Biochemist: A loop glycine, with no side chain to cover its backbone, sits within this site on the streptococcal S4 domain-containing protein YaaA. Our binder is an antibody Fv.

Target: MDYKLFDDYITLQSLLKDQGIIQTGGAVKQFLAQHTVLLNGTEENRRGKKLYRGDVIEIPGINTSISISSPSVDEMKEYQKDLIEKERLAKKIKELNKENKKQKTAIRFPGT

Starting Fv: VH: EVTLKESGPALVKPTQTLTLTCTFSGFSMSDATAVVGWIRQPPGKALEWLANIWGLDNKQYNPSLKNRLTISKDTSKNQVVLTMTNMDPVDTATYYCARFKFSAFDVWGQGTMVTVSS VL: DIQMTQSPSSLSASVGDRVTITCLASEDIGRGLAWYQQKPGKAPKLLIYALNSLQSGVPSRFSGSGSGTDYTLTISSLQPEDFATYYCQQTKQLPWTFGGGTKVEIK

A model of the two together, with the target as the first chain:
């Protein structure tokens, strides 16, 4: 299995969820108690452990290995393009909410 | 079937650099999770881990020897190469390459004896 | 570095005996323990990995146990082919280290 890491890191819990090994973050404590998880050949049981590019996770009990790899240059460009568009959209929504608040500040509403 | 075989010189003079090649089959270092390691055993003594290399090209070295060891791979040839500088008679040992998986060396080469002597 | 101390360094036993070999770690190694068998002139052979997982093709008379710092390899009924030297290895923390070995000899 392979996980392409676009951010600085991913936590062990988030990786296990992303790979479908656990369904929810709440399941991680039981999973780590019942299964040996190896980070670069050594045991790891901390759900918040930060994982980086080049790391390898192994779970012998389910015969699974996960490599954490770098995206290609093209994949990183597309990711950055998507982030810029997402930020542009978020600014538009923020400005719309600001205009709505100006109108609502003239009228007292209960918080809902 | 997974197999590994070590090759290199049987005799090395003190201060020379040792180069050992591990040639393997039954798996590939194009698999990012594949790992090959080197272990040595002086005659009549215990095993000592030297280095590992992953298919992602991350490397681990025994810190007592880190300044003397270099591990590399050639994925297309199914080879891993270990170099060890400044050889000394105390480095006389059988050198093994082995696959590392699930926190253990599960398949070993037959080993190659390296003698360091004038 | 985590030191692995094996005991005994050698033992004599008869076919059919129950044999136990101990490894003591200088600190907690959890489940990061493997056991190897080595016969004269041969490479080591993996018996047990991840504390108590039996490697494929290894007879069920071999078992591993332990926790914290105290670990044991057990051979429930010694066979003629089991006369060898046995090594433990920890993989909890780099550098990965081996025990000094236990030689099992015929009585």
């Amino acid at each position: 299995m392979d996980y392409k890491l676009f951010d600085d890191y991913i936590t062990l819990q988030s990786l296990l969820k992303d790979q479908g090994i656990i369904q929810t973050g709440g399941a991680v404590k039981q999973f780590l108690a019942q299964h040996t998880v190896l980070l670069n050949g050594t045991e790891e049981n901390r759900r918040g452990k930060k994982l980086y590019r080049g790391d390898v996770i192994e779970i012998p009990g389910i015969n699974t290995s996960i490599s954490i790899s770098s995206p290609s240059v093209d994949e990183m460009k597309e990711y950055q393009k998507d982030l810029i568009e997402k930020e542009r959209l978020a600014k538009k929504i923020k400005e719309l909410n600001k205009e709505n608040k100006k109108q609502k500040t003239a009228i007292r509403f209960p918080g809902t | 079937e997974v197999t590994l075989k070590e090759s290199g010189p049987a005799l090395v003079k003190p201060t020379q650099t040792l180069t050992l090649t591990c040639t393997f089959s039954g798996f590939s270092m194009s698999d990012a999770t594949a790992v090959v390691g080197w272990i040595r055993q002086p005659p009549g003594k215990a095993l000592e881990w030297l280095a590992n290399i992953w298919g992602l090209d991350n490397k681990q070295y025994n810190p007592s020897l880190k300044n003397r060891l270099t591990i590399s791979k050639d994925t297309s040839k199914n080879q891993v190469v270990l170099t060890m500088t400044n050889m000394d008679p105390v480095d006389t040992a059988t050198y093994y390459c082995a696959r590392f998986k699930f926190s253990a060396f599960d398949v070993w080469g037959q080993g190659t004896m390296v003698t360091v002597s004038s | 570095d985590i030191q692995m101390t094996q005991s005994p360094s050698s033992l004599s036993a008869s076919v059919g005996d129950r044999v136990t070999i101990t490894c003591l770690a200088s600190e907690d190694i959890g489940r990061g323990l493997a056991w190897y068998q080595q016969k004269p002139g041969k490479a080591p052979k993996l018996l047990i990995y991840a504390l108590n997982s039996l490697q494929s093709g290894v007879p069920s008379r071999f078992s591993g146990s332990g926790s914290g710092t105290d670990y044991t390899l057990t051979i429930s009924s010694l066979q003629p082919e089991d006369f060898a030297t046995y090594y433990c290895q920890q993989t909890k923390q780099l550098p990965w280290t081996f025990g000094g070995g236990t030689k099992v000899e015929i009585k």

Structural biologist: All structures and effects here come from prediction, with no binding measurements behind them. Numbering is sequential along each chain; H: and L: mark the heavy and light chains, and unprefixed residues are the target's.

Biochemist: The starting Fv is our baseline. H:Trp54 in CDR-H2 rests against Asn40 and Val56, while H:Lys101 in CDR-H3 grazes Glu58. Does H:W54V with H:K101Y undermine that fit?

Structural biologist: Yes, predicted binding is far worse. The mutant has no reliable placement on the target, and I cannot separate the two replacements' effects.

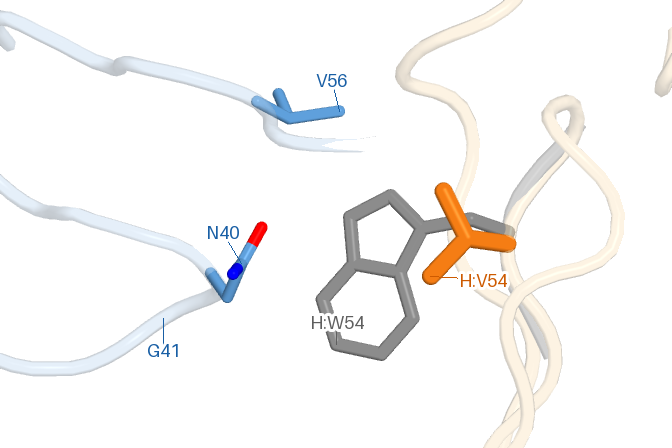
H:W54V is overlaid on the earlier pose near Asn40, Gly41 and Val56, with the old side chain gray, the new one orange and target residues blue. Dashes in these pictures mark polar contacts in a single prediction; the discussion ignores those that don't recur across predictions.

Biochemist: In CDR-H3, H:Phe102 contacts Glu58, Pro60 and Asn63, and its backbone hydrogen-bonds to Glu58. H:Ser103 touches Leu38 and bonds to the Gly41 backbone. Is binding impaired by H:F102R with H:S103Y?

Structural biologist: Severely, in the prediction, and no dependable arrangement emerges. Lost aromatic packing or crowding near Gly41 could be responsible.

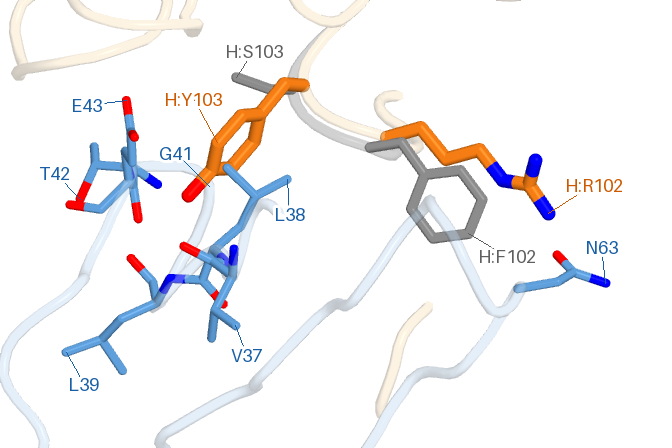
H:F102R and H:S103Y are overlaid on the earlier pose near Leu38, Gly41, Glu43 and Asn63.

Biochemist: L:Arg31 in CDR-L1 hydrogen-bonds to Thr36 and, through its backbone, to Glu43. Does L:R31Y hurt or help?

Structural biologist: It hurts predicted binding greatly, leaving the docking uncertain. A rigid ring may fit poorly where a flexible polar chain reaches Thr36.

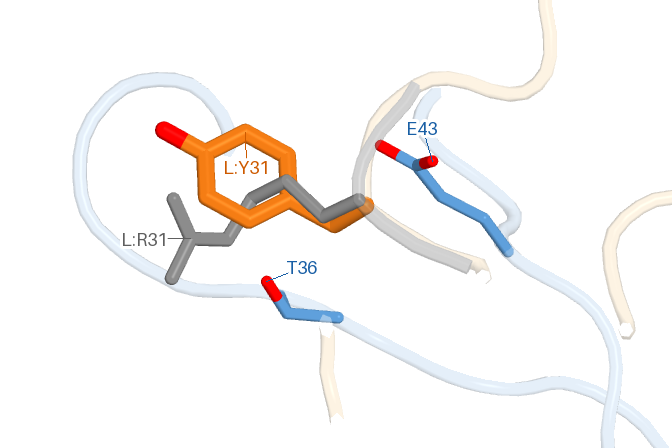
L:R31Y is shown with Thr36 and Glu43.

Biochemist: H:Asn58 in CDR-H2 hydrogen-bonds to the Gly54 backbone. How is binding affected by H:N58R?

Structural biologist: Positively, by prediction, so this becomes the baseline. Arginine keeps that bond, lies against and hydrogen-bonds to Asn40, and forms a salt bridge with Asp55. Its reach and positive charge probably suit this acidic spot. Elsewhere, framework residue L:Tyr49 meets Pro60.

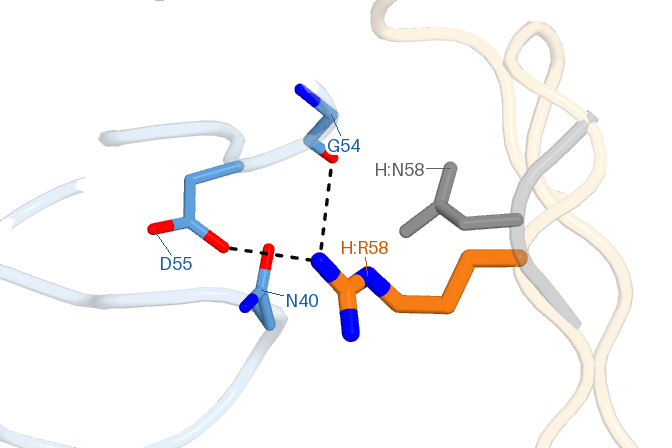
H:N58R is shown with Asn40, Gly54 and Asp55.

Biochemist: H:Ser103 sits against Leu38 and Gly41, and L:Arg31 bonds to Thr36 and Glu43. Does H:S103D with L:R31N undermine the new baseline?

Structural biologist: Yes, expected binding falls sharply, with no trustworthy complex. Aspartate might bury a charge, or asparagine might fall short of Thr36.

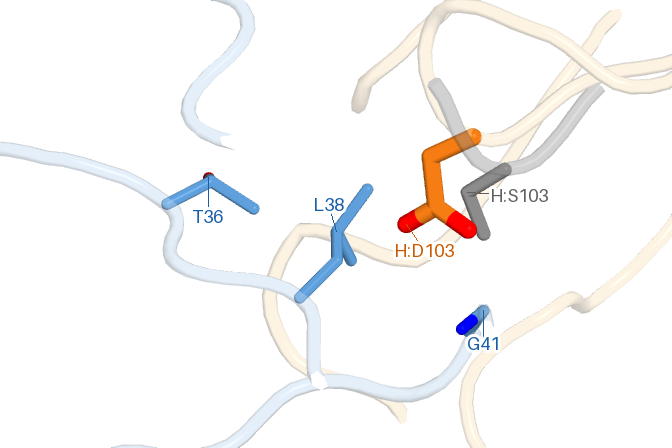
H:S103D is overlaid on the earlier pose near Thr36, Leu38 and Gly41.

Biochemist: H:Lys101 only brushes Glu58. Is binding impaired by H:K101H?

Structural biologist: Yes, it is predicted to weaken. Histidine also brushes Glu58, while L:Tyr49 loses Pro60. Lysine's positive charge may complement the glutamate even without close contact.

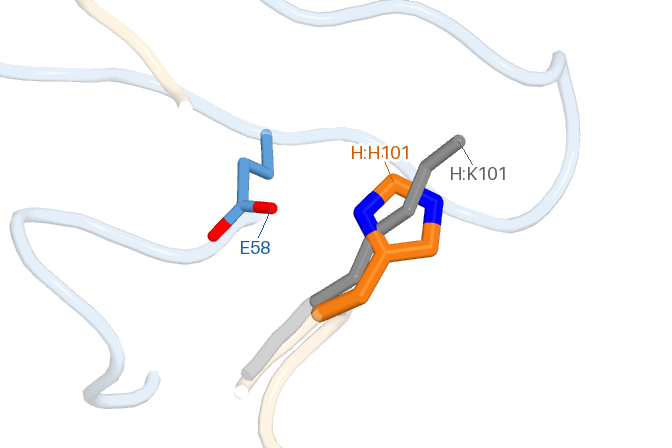
H:K101H is shown with Glu58.

Biochemist: L:Trp96 in CDR-L3 lies against Gly41 and Thr42. Tell me whether L:W96H hurts or helps.

Structural biologist: Neither; predicted binding is about the same, and the baseline stays. Histidine hardly reaches those residues, suggesting that the large ring's packing is dispensable.

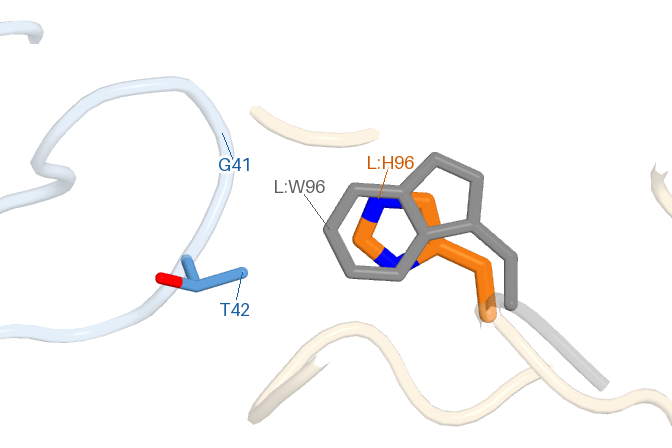
L:W96H is shown with Gly41 and Thr42.

Biochemist: H:Arg58 engages Asn40, Gly54 and Asp55, and L:Trp96 still covers Gly41 and Thr42. How does H:R58N with L:W96L affect binding?

Structural biologist: Negatively, as modelled. Asparagine retains only the Gly54 bond, and leucine makes no lasting contact. L:Leu94 gains Thr42, while L:Tyr49 loses Pro60. Giving up arginine plausibly costs something, given its earlier benefit alone, but leucine's share is unclear.

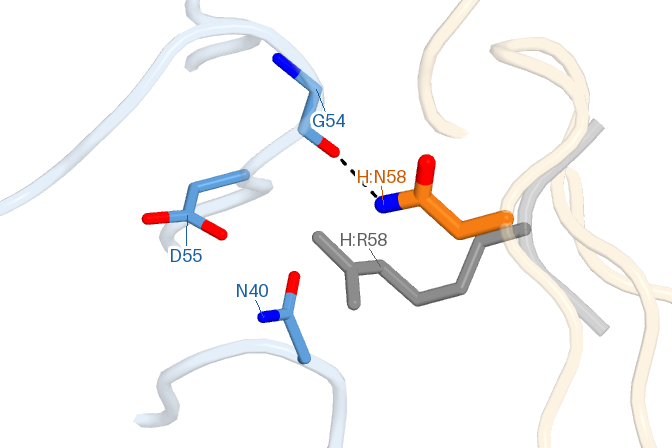
H:R58N is shown with Asn40, Gly54 and Asp55.

Biochemist: In the baseline, H:Trp54 spans Asn40, Gly41 and Val56. Does H:W54L undermine that?

Structural biologist: Yes, computed binding is far poorer. Leucine keeps only Val56, the H:Arg58 bond to Asn40 disappears, and L:Tyr49 leaves Pro60. New contacts from H:Thr33 to Ile66 and H:Leu56 to Ser69 do not compensate. Hydrophobicity without the ring's breadth seems insufficient.

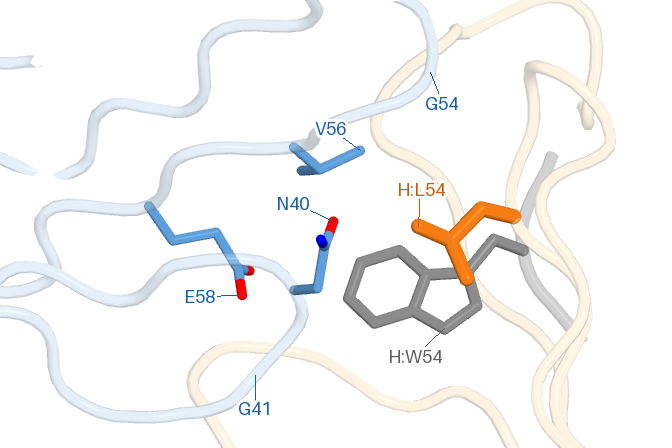
H:W54L is shown with Asn40, Gly41 and Val56.

Biochemist: Nearby in CDR-H2, H:Leu56 leans on Gly54. Is binding impaired by H:L56N?

Structural biologist: Not at all; it is predicted to improve, and this becomes the baseline. Asparagine hydrogen-bonds to the Gly54 backbone, although L:Tyr49 loses Pro60. An exposed glycine backbone probably offers more to an amide than to a hydrocarbon.

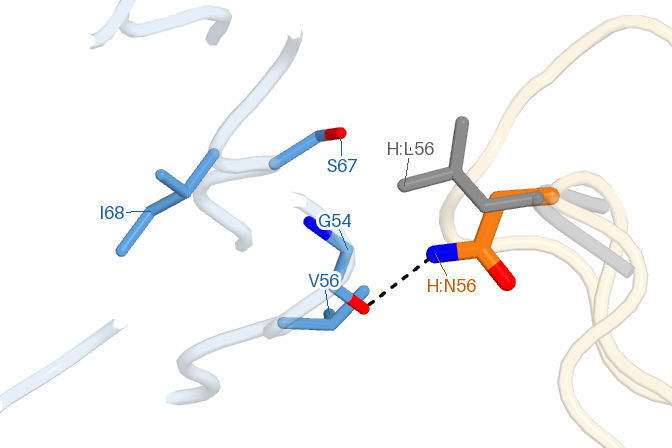
H:L56N is shown with Gly54, Val56, Ser67 and Ile68.

Biochemist: L:Gly32 in CDR-L1 just skims Glu43. Does L:G32K help or hurt?

Structural biologist: It hurts badly in the prediction, which finds no convincing orientation. Despite the nearby negative charge, there may be no room for lysine.

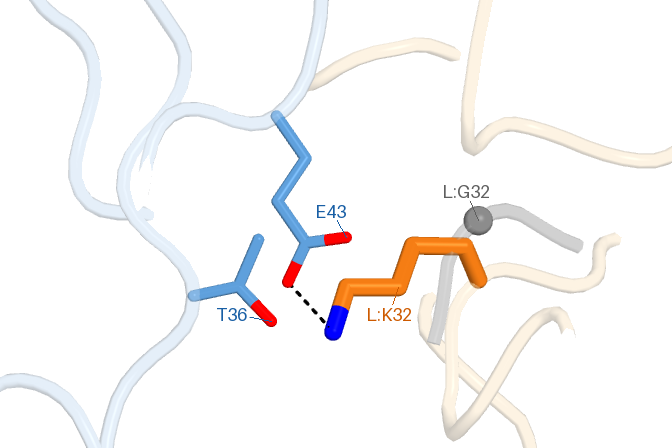
L:G32K is shown with Thr36 and Glu43.

Biochemist: Back to H:Trp54, over Asn40, Gly41 and Val56. How is binding affected by H:W54R?

Structural biologist: Very negatively, by prediction. Arginine packs only against Asn40, and H:Arg58 loses its Gly54 bond. Length apparently cannot replace a broad aromatic face, and the neighbouring arginines may repel each other.

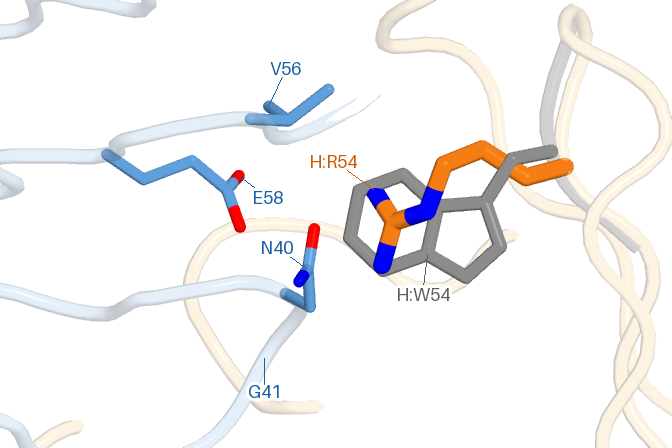
H:W54R is shown with Asn40, Gly41, Val56 and Glu58.

Biochemist: Does H:W54Q undermine what tryptophan does on that same patch?

Structural biologist: Yes, expected binding is far weaker. Glutamine scarcely reaches Val56, and both H:Arg58 and H:Gln60 lose hydrogen bonds to Asn40. Tryptophan may therefore also steady its neighbours' polar contacts.

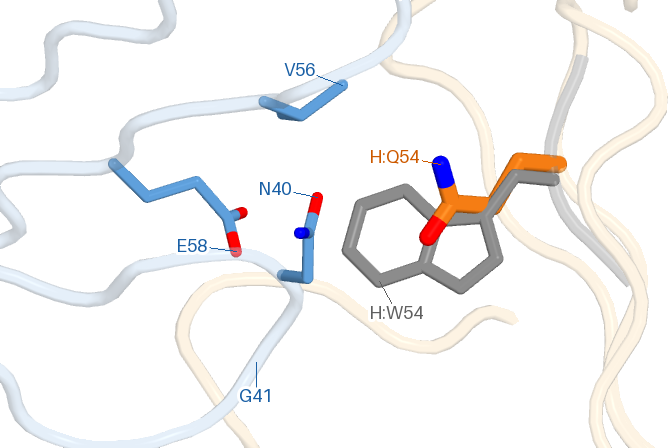
H:W54Q is shown with Asn40, Gly41, Val56 and Glu58.

Biochemist: At L:Gly32, with its faint Glu43 contact, is binding impaired by L:G32E?

Structural biologist: Yes, heavily, as computed, and the Fv has no settled position. Glu43 might repel glutamate, but since both charges fare poorly, limited space or a backbone shape requiring glycine is likelier.

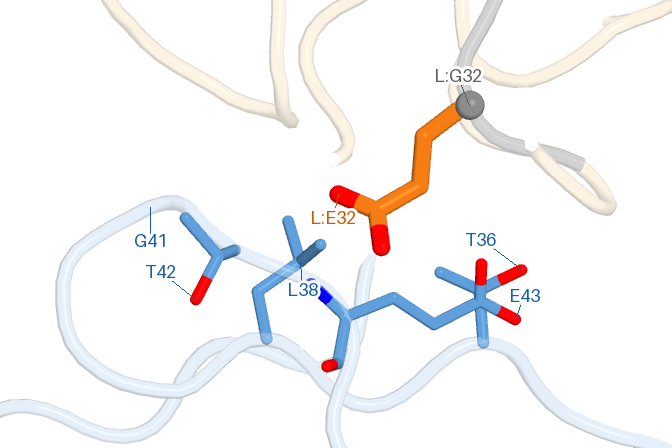
L:G32E is overlaid on the earlier pose near Thr36, Leu38 and Glu43.

Biochemist: H:Ser103 touches Leu38 and bonds to Gly41, while L:Trp96 covers Gly41 and Thr42. Say whether H:S103G with L:W96L hurts or helps.

Structural biologist: The pair helps predicted binding and joins the baseline. Glycine only grazes Leu38 and Gly41, and leucine has no persistent target contact. However, L:Arg31 and L:Ala50 gain packing against Thr36, and L:Tyr49 regains Pro60. Smaller side chains may let the light chain settle closer, though neither replacement can be credited alone.

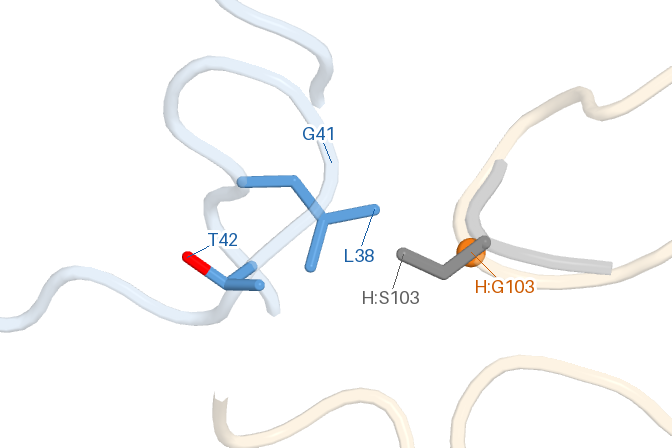
H:S103G is shown with Leu38, Gly41 and Thr42.

Biochemist: L:Lys92 in CDR-L3 now makes only glancing contact with Thr42 and Glu43. How is binding affected by L:K92R?

Structural biologist: It isn't, really, in the prediction, so lysine stays. Arginine lies against Glu43, and the L:Gly32 backbone gains a bond to it. These contacts don't explain the lack of improvement.

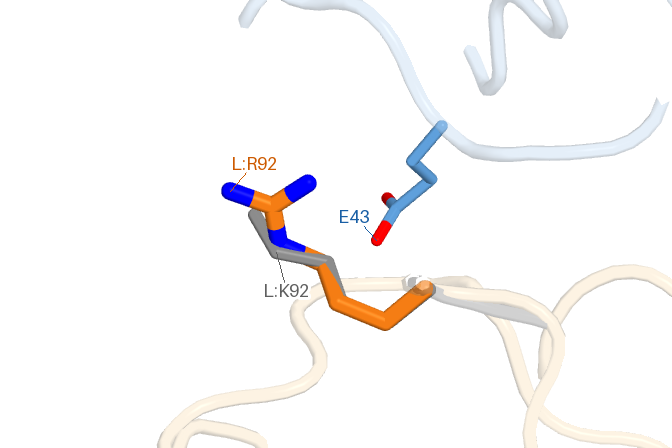
L:K92R is shown with Glu43.

Biochemist: L:Arg31 now both presses against and hydrogen-bonds to Thr36, with its backbone bonded to Glu43. Does L:R31Q undermine that?

Structural biologist: No, predicted binding keeps pace, and the baseline stands. Glutamine bonds to Thr36's side chain and backbone and preserves the Glu43 bond. L:Lys92 gains packing and a backbone bond with Glu43, while L:Ala50 loses Thr36. Hydrogen bonding seems to matter more here than charge.

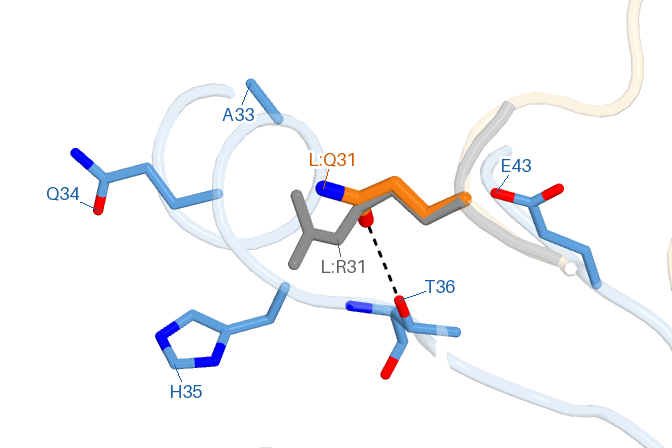
L:R31Q is shown with His35, Thr36 and Glu43.

Biochemist: Which mutant ranks best overall?

Structural biologist: The one carrying H:L56N, H:N58R, H:S103G and L:W96L, which is predicted to bind far better than the starting Fv.

Its sequence: VH: EVTLKESGPALVKPTQTLTLTCTFSGFSMSDATAVVGWIRQPPGKALEWLANIWGNDRKQYNPSLKNRLTISKDTSKNQVVLTMTNMDPVDTATYYCARFKFGAFDVWGQGTMVTVSS VL: DIQMTQSPSSLSASVGDRVTITCLASEDIGRGLAWYQQKPGKAPKLLIYALNSLQSGVPSRFSGSGSGTDYTLTISSLQPEDFATYYCQQTKQLPLTFGGGTKVEIK

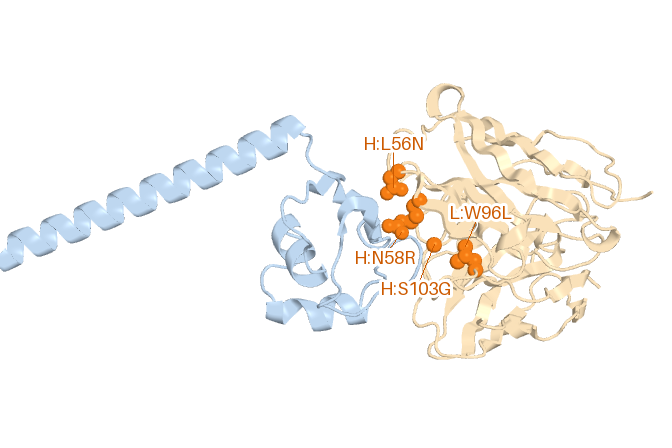
The whole final complex shows the target in pale blue and the binder in pale orange, with side chains that differ from the start as orange spheres.

Biochemist: So what does this target want from a binder?

Structural biologist: The predictions favor a broad aromatic face at H:54, with tryptophan covering Asn40, Gly41 and Val56. Beside it, they favor an amide at H:56 for the Gly54 backbone, and a long, positive arginine at H:58 joining Asn40, Gly54 and Asp55. H:Phe102 packs along Glu58, Pro60 and Asn63, though it is never replaced alone, and lysine is preferred to histidine at H:101. At L:31, a flexible hydrogen-bond donor, arginine or glutamine, suits Thr36.

Around the Gly41 loop, the predictions favor less bulk: glycine at H:103 together with leucine at L:96, and glycine kept at L:32. They argue against trading H:Trp54 for aliphatic or polar side chains, putting tyrosine at L:31, or placing a long charged residue of either sign at L:32.